Designing an Antibody Interface for YoeB

The site on the endoribonuclease YoeB poses a mixed chemical problem: hydrophobic side chains on its strands lie among acidic and basic groups. A binder must cover the former without burying the latter unpaired.

The target sequence is: MSAWTLIYSRQAQKDAKKLASSGLKTKAQRLLDVISEDPFTTPPRYEKLVGDLAGCYSRRINIQHRLVYEVLPDQHVVHILRMWTHYE

The starting antibody Fv is: VH: QVQLVQSGAEVKKPGASVKVSCKGSGYTFARYYMHWVRQAPGQRLEWIGEIEIRFRDTYYNQKFKGRVTLTVDISASTAYMELSSLRSEDTAVYYCARGNYASSLIGAFDVWGQGTLVTVSS VL: DVVMTQSPLSLPVTPGEPASISCRSSQSVLYFGVINILNWYLQKPGQSPQLLIYGASNRASGVPDRFSGSGSGTDFTLKISRVEAEDVGVYYCMQGLGDPDTFGQGTKVEIK

This is the structural model for those sequences.
């Protein structure tokens, strides 16, 4: 299977800059590599989101920040929505 | 049938604000971006900004930063664009457009509203 | 801003003959070396724009096969193999990779 195409929202692109400037680039990139290969691989674990975010998934970058994404299997696309989340 | 229907034409004085609505139907409203684009008489299309509806994440063309606000009411399947501190050069037709991100459709505006003429008369 | 430059700006055509419109971007619009975020729209007289081509070369749903797009990176072309009367209007290219999204000047296609 070929790698999944990652598509980044504009907010996620801004989040990536914050991660780079805060020293979290390597941790975030590791998760993106995992997701690109298979968005449902465990470990590391993911969480299925509910409510207004139903259809999205979340993986932890660290104790504060999550990578939030949606999977579009018909297009073989993962849409990255956030990588610098506020506290829940 | 996917459709975007906008509010009617507006006439405003300089310094006022305008809020244009855009109601989507025939699709899952929150699973797409909403973009706003304007076209002044005889001019090219100009992108104003976008909103990712589930997170309400907005991104604005810097030309409009501080004067534009994009919002949504998901339960009403309606997006809004508010432009403040209007000037005569803001006279234009304002469009909402649905943004897609599925593979090669990324960045494409596949459904457009009918447009809303906003006239700013001095 | 990424500057999108179209040529020609005015394109009178005879029905049944081919037409070609060029679009150049001041920066590459190739997303991660894979997807050109370059779209073509047609604005018919008195109407909203409608999507014709996305990803540089893919026809949108319902668009006749006489329309084709090509190019990559910075140089793009829209071709109409046989122009019909219903094809009149202003054609815009748009890039969605740079900040902000930007459109070309438009190419007015009209029957001569």
């Amino acid at each position: 299977m070929s790698a999944w195409t990652l598509i980044y929202s504009r907010q996620a692109q801004k989040d990536a800059k914050k991660l780079a400037s805060s020293g979290l680039k390597t941790k975030a990139q590791r998760l993106l590599d995992v997701i690109s290969e298979d968005p449902f691989t465990t470990p590391p674990r993911y969480e299925k989101l509910v409510g207004d975010l139903a259809g999205c998934y979340s993986r932890r970058i660290n104790i504060q920040h999550r990578l939030v994404y949606e999977v579009l299997p018909d297009q073989h696309v993962v849409h990255i929505l956030r990588m610098w989340t506020h506290y829940e | 049938q996917v459709q975007l229907v906008q509010s009617g034409a507006e006439v405003k004085k300089p310094g006022a604000s305008v809020k244009v609505s855009c109601k989507g139907s025939g699709y899952t409203f929150a699973r797409y971006y909403m973009h706003w684009v304007r076209q002044a008489p005889g001019q090219r299309l100009e992108w104003i900004g976008e909103i990712e509806i589930r997170f309400r994440d907005t991104y604005y063309n810097q030309k409009f930063k501080g004067r534009v606000t994009l919002t949504v009411d998901i339960s009403a399947s309606t997006a809004y664009m508010e432009l403040s501190s209007l000037r005569s050069e803001d006279t234009a037709v304002y469009y909402c457009a649905r943004g897609n991100y599925a593979s090669s459709l990324i960045g494409a505006f596949d459904v457009w509203g009918q447009g809303t003429l906003v006239t700013v008369s001095s | 801003d990424v500057v999108m430059t179209q040529s020609p700006l005015s394109l009178p055509v005879t029905p049944g003959e081919p037409a070609s419109i060029s679009c150049r971007s001041s920066q590459s619009v190739l997303y991660f070396g894979v997807i050109n975020i370059l779209n073509w729209y047609l604005q018919k007289p008195g109407q909203s724009p409608q999507l014709l081509i996305y990803g540089a070369s893919n026809r949108a749903s319902g668009v006749p096969d006489r329309f084709s797009g090509s190019g990559s990176g910075t140089d793009f072309t829209l071709k109409i193999s046989r122009v019909e009367a219903e094809d009149v209007g202003v054609y815009y290219c748009m890039q969605g990779l740079g900040d902000p999204d930007t459109f070309g000047q438009g190419t007015k296609v009209e029957i001569k």

All structures and outcomes here come from computation, with no affinity measured. HC and LC mark the binder's heavy and light chains, and numbered residues without a chain label belong to YoeB. Numbering is sequential along each chain. Each candidate is made from and compared with the working design, the best so far.

Problem. What follows from changing HC serine 103 to aspartate and HC serine 104 to glycine? The first grazes Gln75 and Val77; the second has no lasting contact.

Solution. The pair is predicted to stabilize the complex greatly and enters the working design. HC Asp103 makes no persistent contact, HC Gly104 brushes Leu72 and Gln75, and HC Ile106 moves from Ile7 to Gln75, where HC Ala102 stops packing. The loop may settle better, though neither edit can be credited alone.

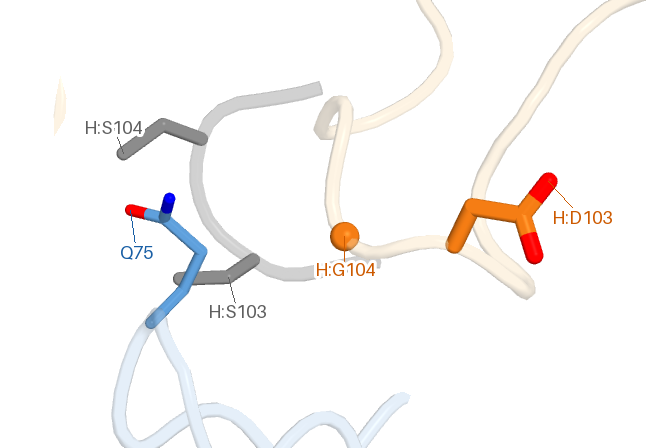
HC serine 103 to aspartate and HC serine 104 to glycine near Gln75, with old side chains gray, new ones orange and target residues blue. Only one of the repeated predictions is pictured each time, with dashes for its possible hydrogen bonds; a bond that most other predictions lack is treated as absent in the text.

Problem. HC Tyr101 rests against Leu72 and His79, while LC Asp99 skims Arg10. How do HC tyrosine 101 to phenylalanine and LC aspartate 99 to leucine fare?

Solution. This candidate underperforms in silico. HC Phe101 keeps only His79, and LC Tyr31 loses its hydrogen bond to the Leu6 backbone. LC Leu99 packs against Arg10 and HC Tyr59 hydrogen-bonds to Gln11, but these gains apparently fail to compensate.

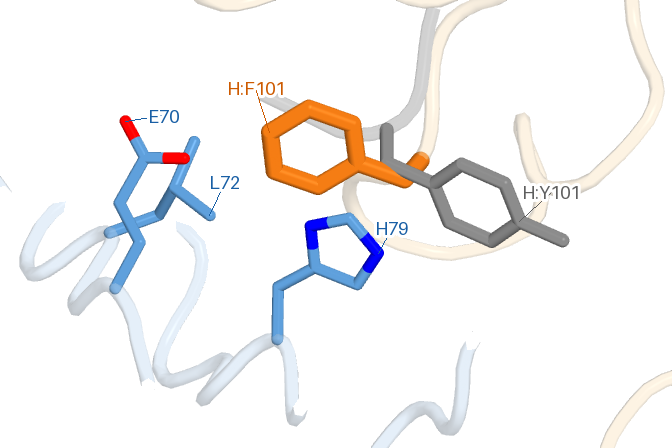
HC tyrosine 101 to phenylalanine, with Glu70, Leu72 and His79.

Problem. What comes of HC glycine 104 to lysine with LC tyrosine 31 to phenylalanine? The glycine brushes Leu72 and Gln75; the tyrosine packs against Leu6 and Ile7 and hydrogen-bonds to the Leu6 and Tyr8 backbone.

Solution. The combination is predicted to be severely damaging. No reliable bound arrangement emerges, so contacts cannot explain it. Losing the hydroxyl or crowding the loop with lysine could be responsible.

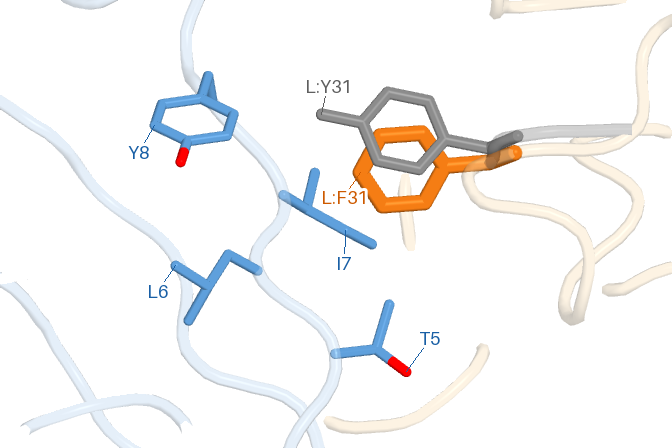
LC tyrosine 31 to phenylalanine, overlaid on the earlier pose beside Thr5 through Tyr8.

Problem. HC Tyr59 lies against Arg10 and Lys14, and framework residue LC Tyr54 grazes Gln75. What do HC tyrosine 59 to isoleucine and LC tyrosine 54 to methionine do?

Solution. They are expected to hurt. The isoleucine retains Arg10 but loses Lys14, and the methionine has no stable contact. A broad ring may cover two long basic side chains better, although the edits are not separated.

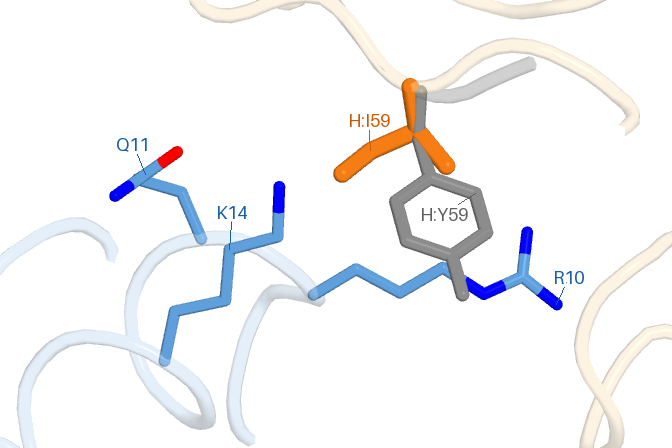
HC tyrosine 59 to isoleucine, with Arg10, Gln11 and Lys14.

Problem. LC Tyr31 engages the strand from Leu6 to Tyr8. What happens with LC tyrosine 31 to tryptophan alone?

Solution. The edit is predicted to destabilize the complex sharply. Tryptophan keeps the Leu6 backbone hydrogen bond and packs against Ile7 and Tyr8, but gives up Leu6 packing and the Tyr8 hydrogen bond. The larger ring probably fits this strand less well.

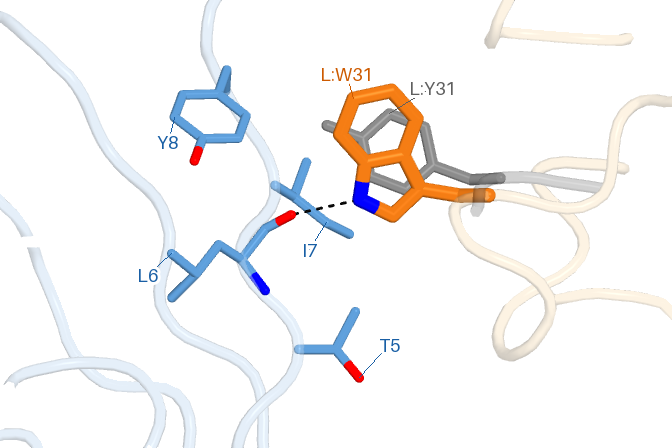
LC tyrosine 31 to tryptophan, beside Thr5 through Tyr8.

Problem. How does HC glycine 104 to tyrosine combine with LC tyrosine 31 to asparagine? The old residues respectively skim Leu72 and Gln75 and hold the Leu6 strand.

Solution. The candidate underperforms badly in silico. HC Tyr104 packs against Gln75, but LC Asn31 has no steady partner. Asparagine is probably too short to reach the strand, though replacing glycine may also cost something.

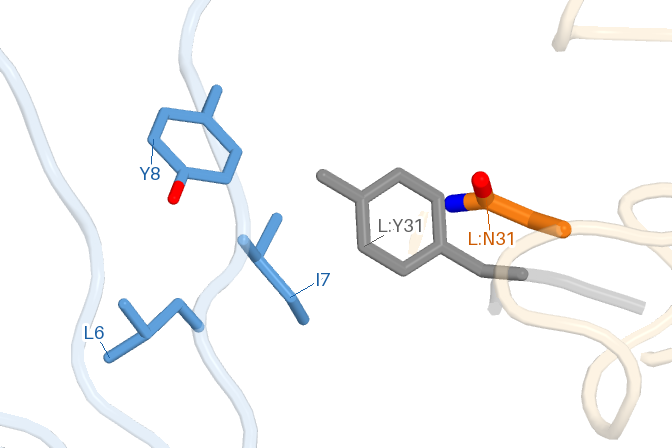
LC tyrosine 31 to asparagine, with Leu6, Ile7 and Tyr8.

Problem. HC Asp57 contacts Gln11 and forms a salt bridge with Arg82; HC Ala102 lightly touches Glu70 and Leu72. What about HC aspartate 57 to serine plus HC alanine 102 to glutamine?

Solution. The pair is predicted to be neutral and is not kept. Serine retains Gln11 without the salt bridge, while glutamine touches as lightly as alanine. That bridge seems dispensable, unless the edits offset each other.

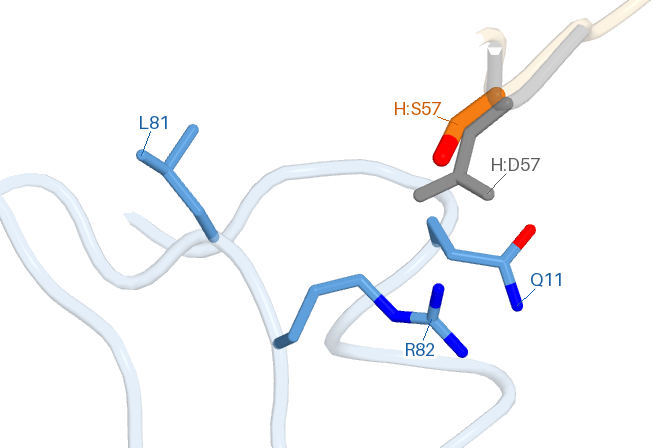
HC aspartate 57 to serine, with Gln11, Leu81 and Arg82.

Problem. What results from HC tyrosine 33 to phenylalanine and HC tyrosine 59 to aspartate? The first tyrosine packs against and hydrogen-bonds to His79; the second covers Arg10 and Lys14.

Solution. Together they are predicted to be highly deleterious. The binder cannot be placed with confidence, leaving its contacts unknown. Removing a hydroxyl at one position and a ring at the other might both contribute.

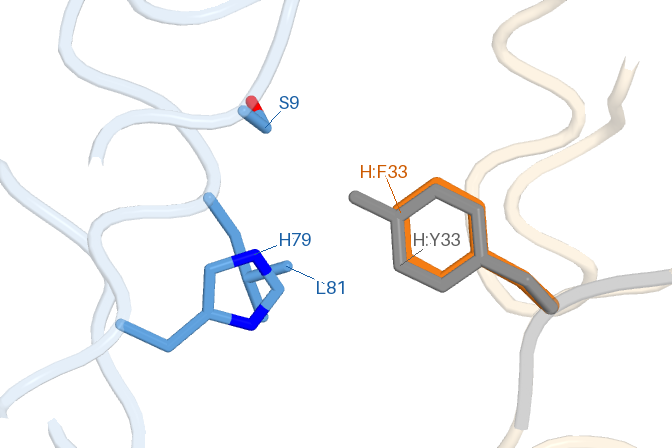
HC tyrosine 33 to phenylalanine, overlaid on the earlier pose near Ser9, His79 and Leu81.

Problem. HC Tyr101 meets Leu72 and His79, and LC Asp101 pairs with Arg10. How do HC tyrosine 101 to phenylalanine and LC aspartate 101 to tryptophan perform?

Solution. They are expected to hurt considerably. The phenylalanine contacts Ile7 and His79, while the tryptophan only grazes Arg10. The same HC edit appears earlier in a milder setback, which suggests, without proving, that the lost salt bridge matters.

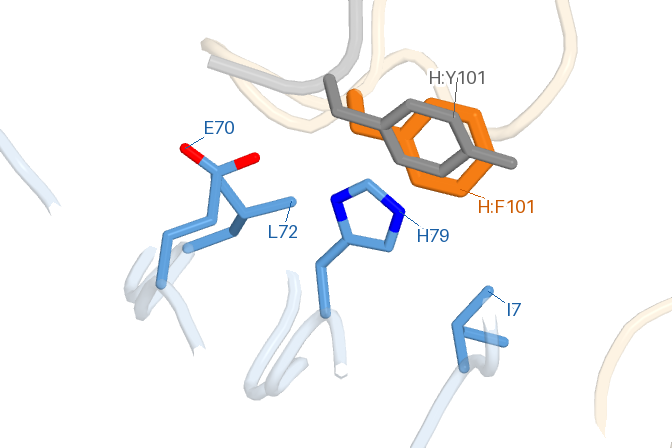
HC tyrosine 101 to phenylalanine, with Ile7, Glu70, Leu72 and His79.

Problem. HC Arg54 packs against Leu53 and Cys56 and forms a salt bridge with Glu70. What does HC arginine 54 to tyrosine do?

Solution. This edit is predicted to be strongly damaging. Tyrosine lies against Asp52 and Leu53 but cannot supply the charge, and HC Phe55 loses Leu81. Although HC Arg31 now pairs with Glu70, it seems a poor substitute for the original arginine.

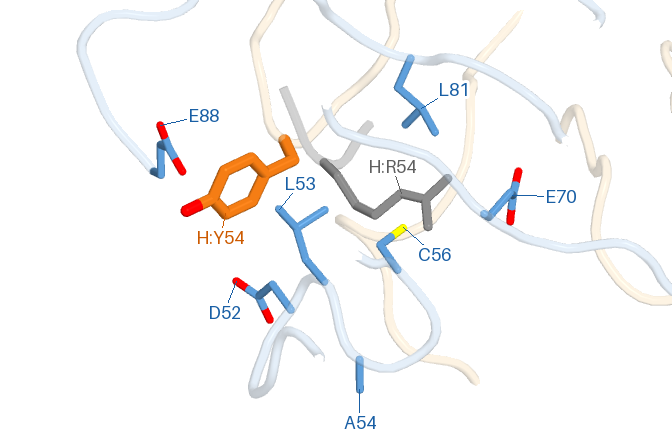
HC arginine 54 to tyrosine, with Asp52, Leu53, Cys56 and Glu70.

Problem. What follows from HC tyrosine 33 to serine with HC threonine 58 to glutamine? The tyrosine engages His79, and the threonine just reaches Lys14.

Solution. In silico, the candidate underperforms by a wide margin. Neither new residue holds a contact, and neighbouring packing on Val68 and Leu81 diminishes. The missing ring is a plausible cause, since serine cannot fill its space.

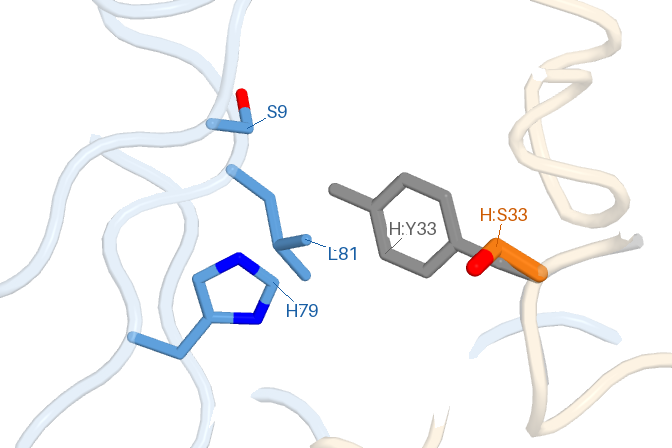
HC tyrosine 33 to serine, with Ser9, His79 and Leu81.

Problem. HC Phe55 sits among Leu53, Val68, Leu81 and Arg82, while HC Asp57 meets Gln11 and Arg82. How do HC phenylalanine 55 to aspartate and HC aspartate 57 to leucine fare?

Solution. They are predicted to destabilize the complex severely. There is no trustworthy pose to inspect, but placing a carboxylate against a largely hydrophobic patch is a likely penalty.

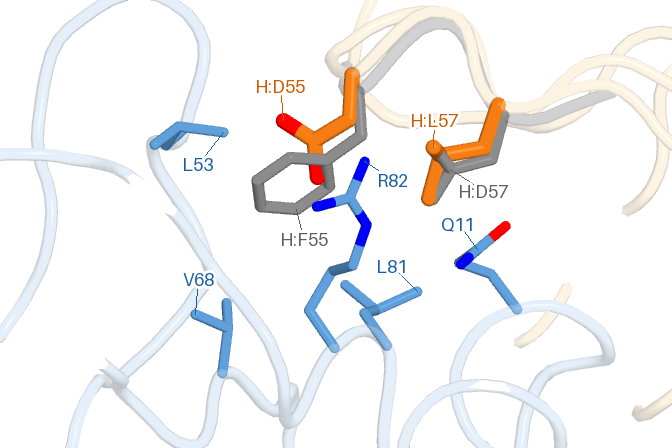
HC phenylalanine 55 to aspartate and HC aspartate 57 to leucine, overlaid on the earlier pose near Gln11, Leu53, Val68, Leu81 and Arg82.

Problem. What comes of HC alanine 102 to tyrosine and LC isoleucine 37 to phenylalanine? The alanine skims Glu70 and Leu72; the isoleucine has no regular partner.

Solution. The pair is predicted to be beneficial and joins the working design. HC Tyr102 packs against Glu70 and Leu72 and hydrogen-bonds to Glu70, while LC Phe37 reaches Ile7. HC Ile106 also gains Val77. Either ring, or both, may fill space that the smaller residues leave open.

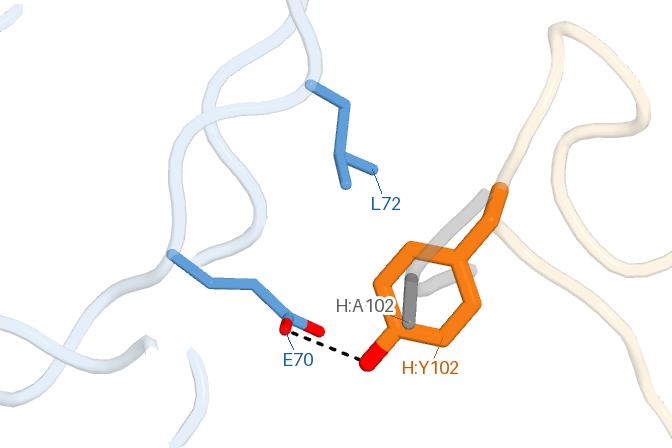
HC alanine 102 to tyrosine, with Glu70 and Leu72.

Problem. HC Tyr33 now simply packs against His79, and LC Leu97 brushes Arg10. What about HC tyrosine 33 to leucine plus LC leucine 97 to glutamate?

Solution. The combination is predicted to be strongly deleterious. Neither replacement keeps a contact, HC Arg54 loses Leu53, and HC Phe55 loses Val68. The tyrosine may help seat its neighbours, although the added charge could also interfere.

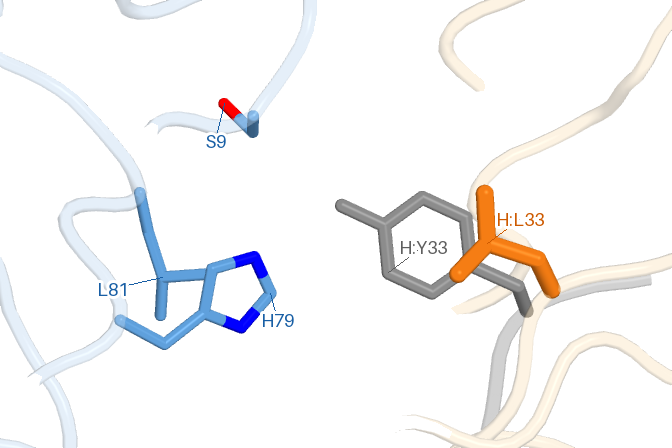
HC tyrosine 33 to leucine, with Ser9, His79 and Leu81.

Problem. LC Pro100 makes glancing contact with Arg10. What does LC proline 100 to phenylalanine do?

Solution. This candidate outperforms the working design in silico and replaces it. Phenylalanine itself only grazes Arg10, but the backbone of LC Asp99 gains a hydrogen bond to it. Removing proline may free the loop to present that backbone.

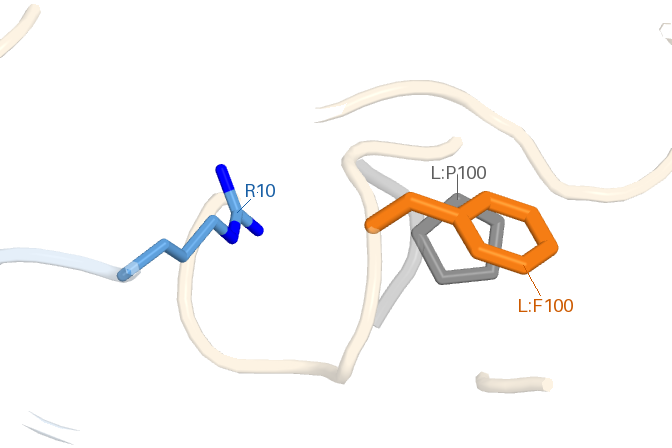
LC proline 100 to phenylalanine, with Arg10.

Problem. HC Arg56 has no sustained contact with YoeB. How does HC arginine 56 to glycine fare?

Solution. It is expected to hurt. Glycine likewise has no partner, and HC Arg54 regains Cys56, so the contacts do not explain the result. Extra loop flexibility is one possibility.

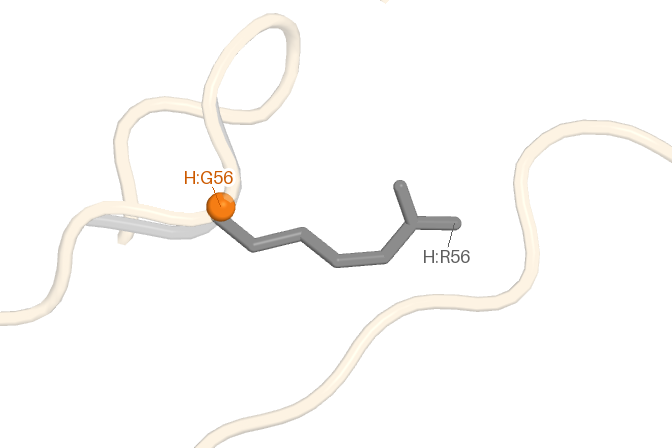
HC arginine 56 to glycine, with no target residue near enough to draw.

The best design overall carries HC Tyr102, HC Asp103, HC Gly104, LC Phe37 and LC Phe100. It far outperforms the start in silico, with a confidently predicted interface.

Its sequence is: VH: QVQLVQSGAEVKKPGASVKVSCKGSGYTFARYYMHWVRQAPGQRLEWIGEIEIRFRDTYYNQKFKGRVTLTVDISASTAYMELSSLRSEDTAVYYCARGNYYDGLIGAFDVWGQGTLVTVSS VL: DVVMTQSPLSLPVTPGEPASISCRSSQSVLYFGVINFLNWYLQKPGQSPQLLIYGASNRASGVPDRFSGSGSGTDFTLKISRVEAEDVGVYYCMQGLGDFDTFGQGTKVEIK

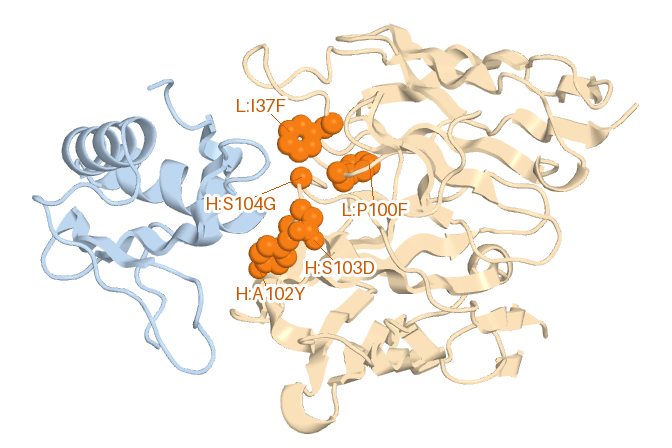
The final complex, with YoeB pale blue, the binder pale orange and side chains that differ from the start as orange spheres.

Against YoeB, the predictions favor aromatic coverage of the strands: LC Tyr31 along Thr5 to Ile7, HC Tyr33 and HC Tyr101 at His79, and HC Phe55 on the Val68 and Leu81 patch. They also favor HC Tyr59 across Arg10 and Lys14, and complementary charges, with HC Arg54 at Glu70 and HC Glu50 and LC Asp101 at Arg10. Single edits support LC Tyr31, HC Arg54, HC Arg56 and LC Phe100; the other preferences rest on paired edits or modelled contacts.

Predicted gains accompany HC Asp103 with HC Gly104, added rings at HC 102 and LC 37, and a further backbone hydrogen bond to Arg10. The predictions argue against shrinking the established aromatics, enlarging LC Tyr31, placing charge on the hydrophobic patch, or assuming that a residue without contacts is free to change.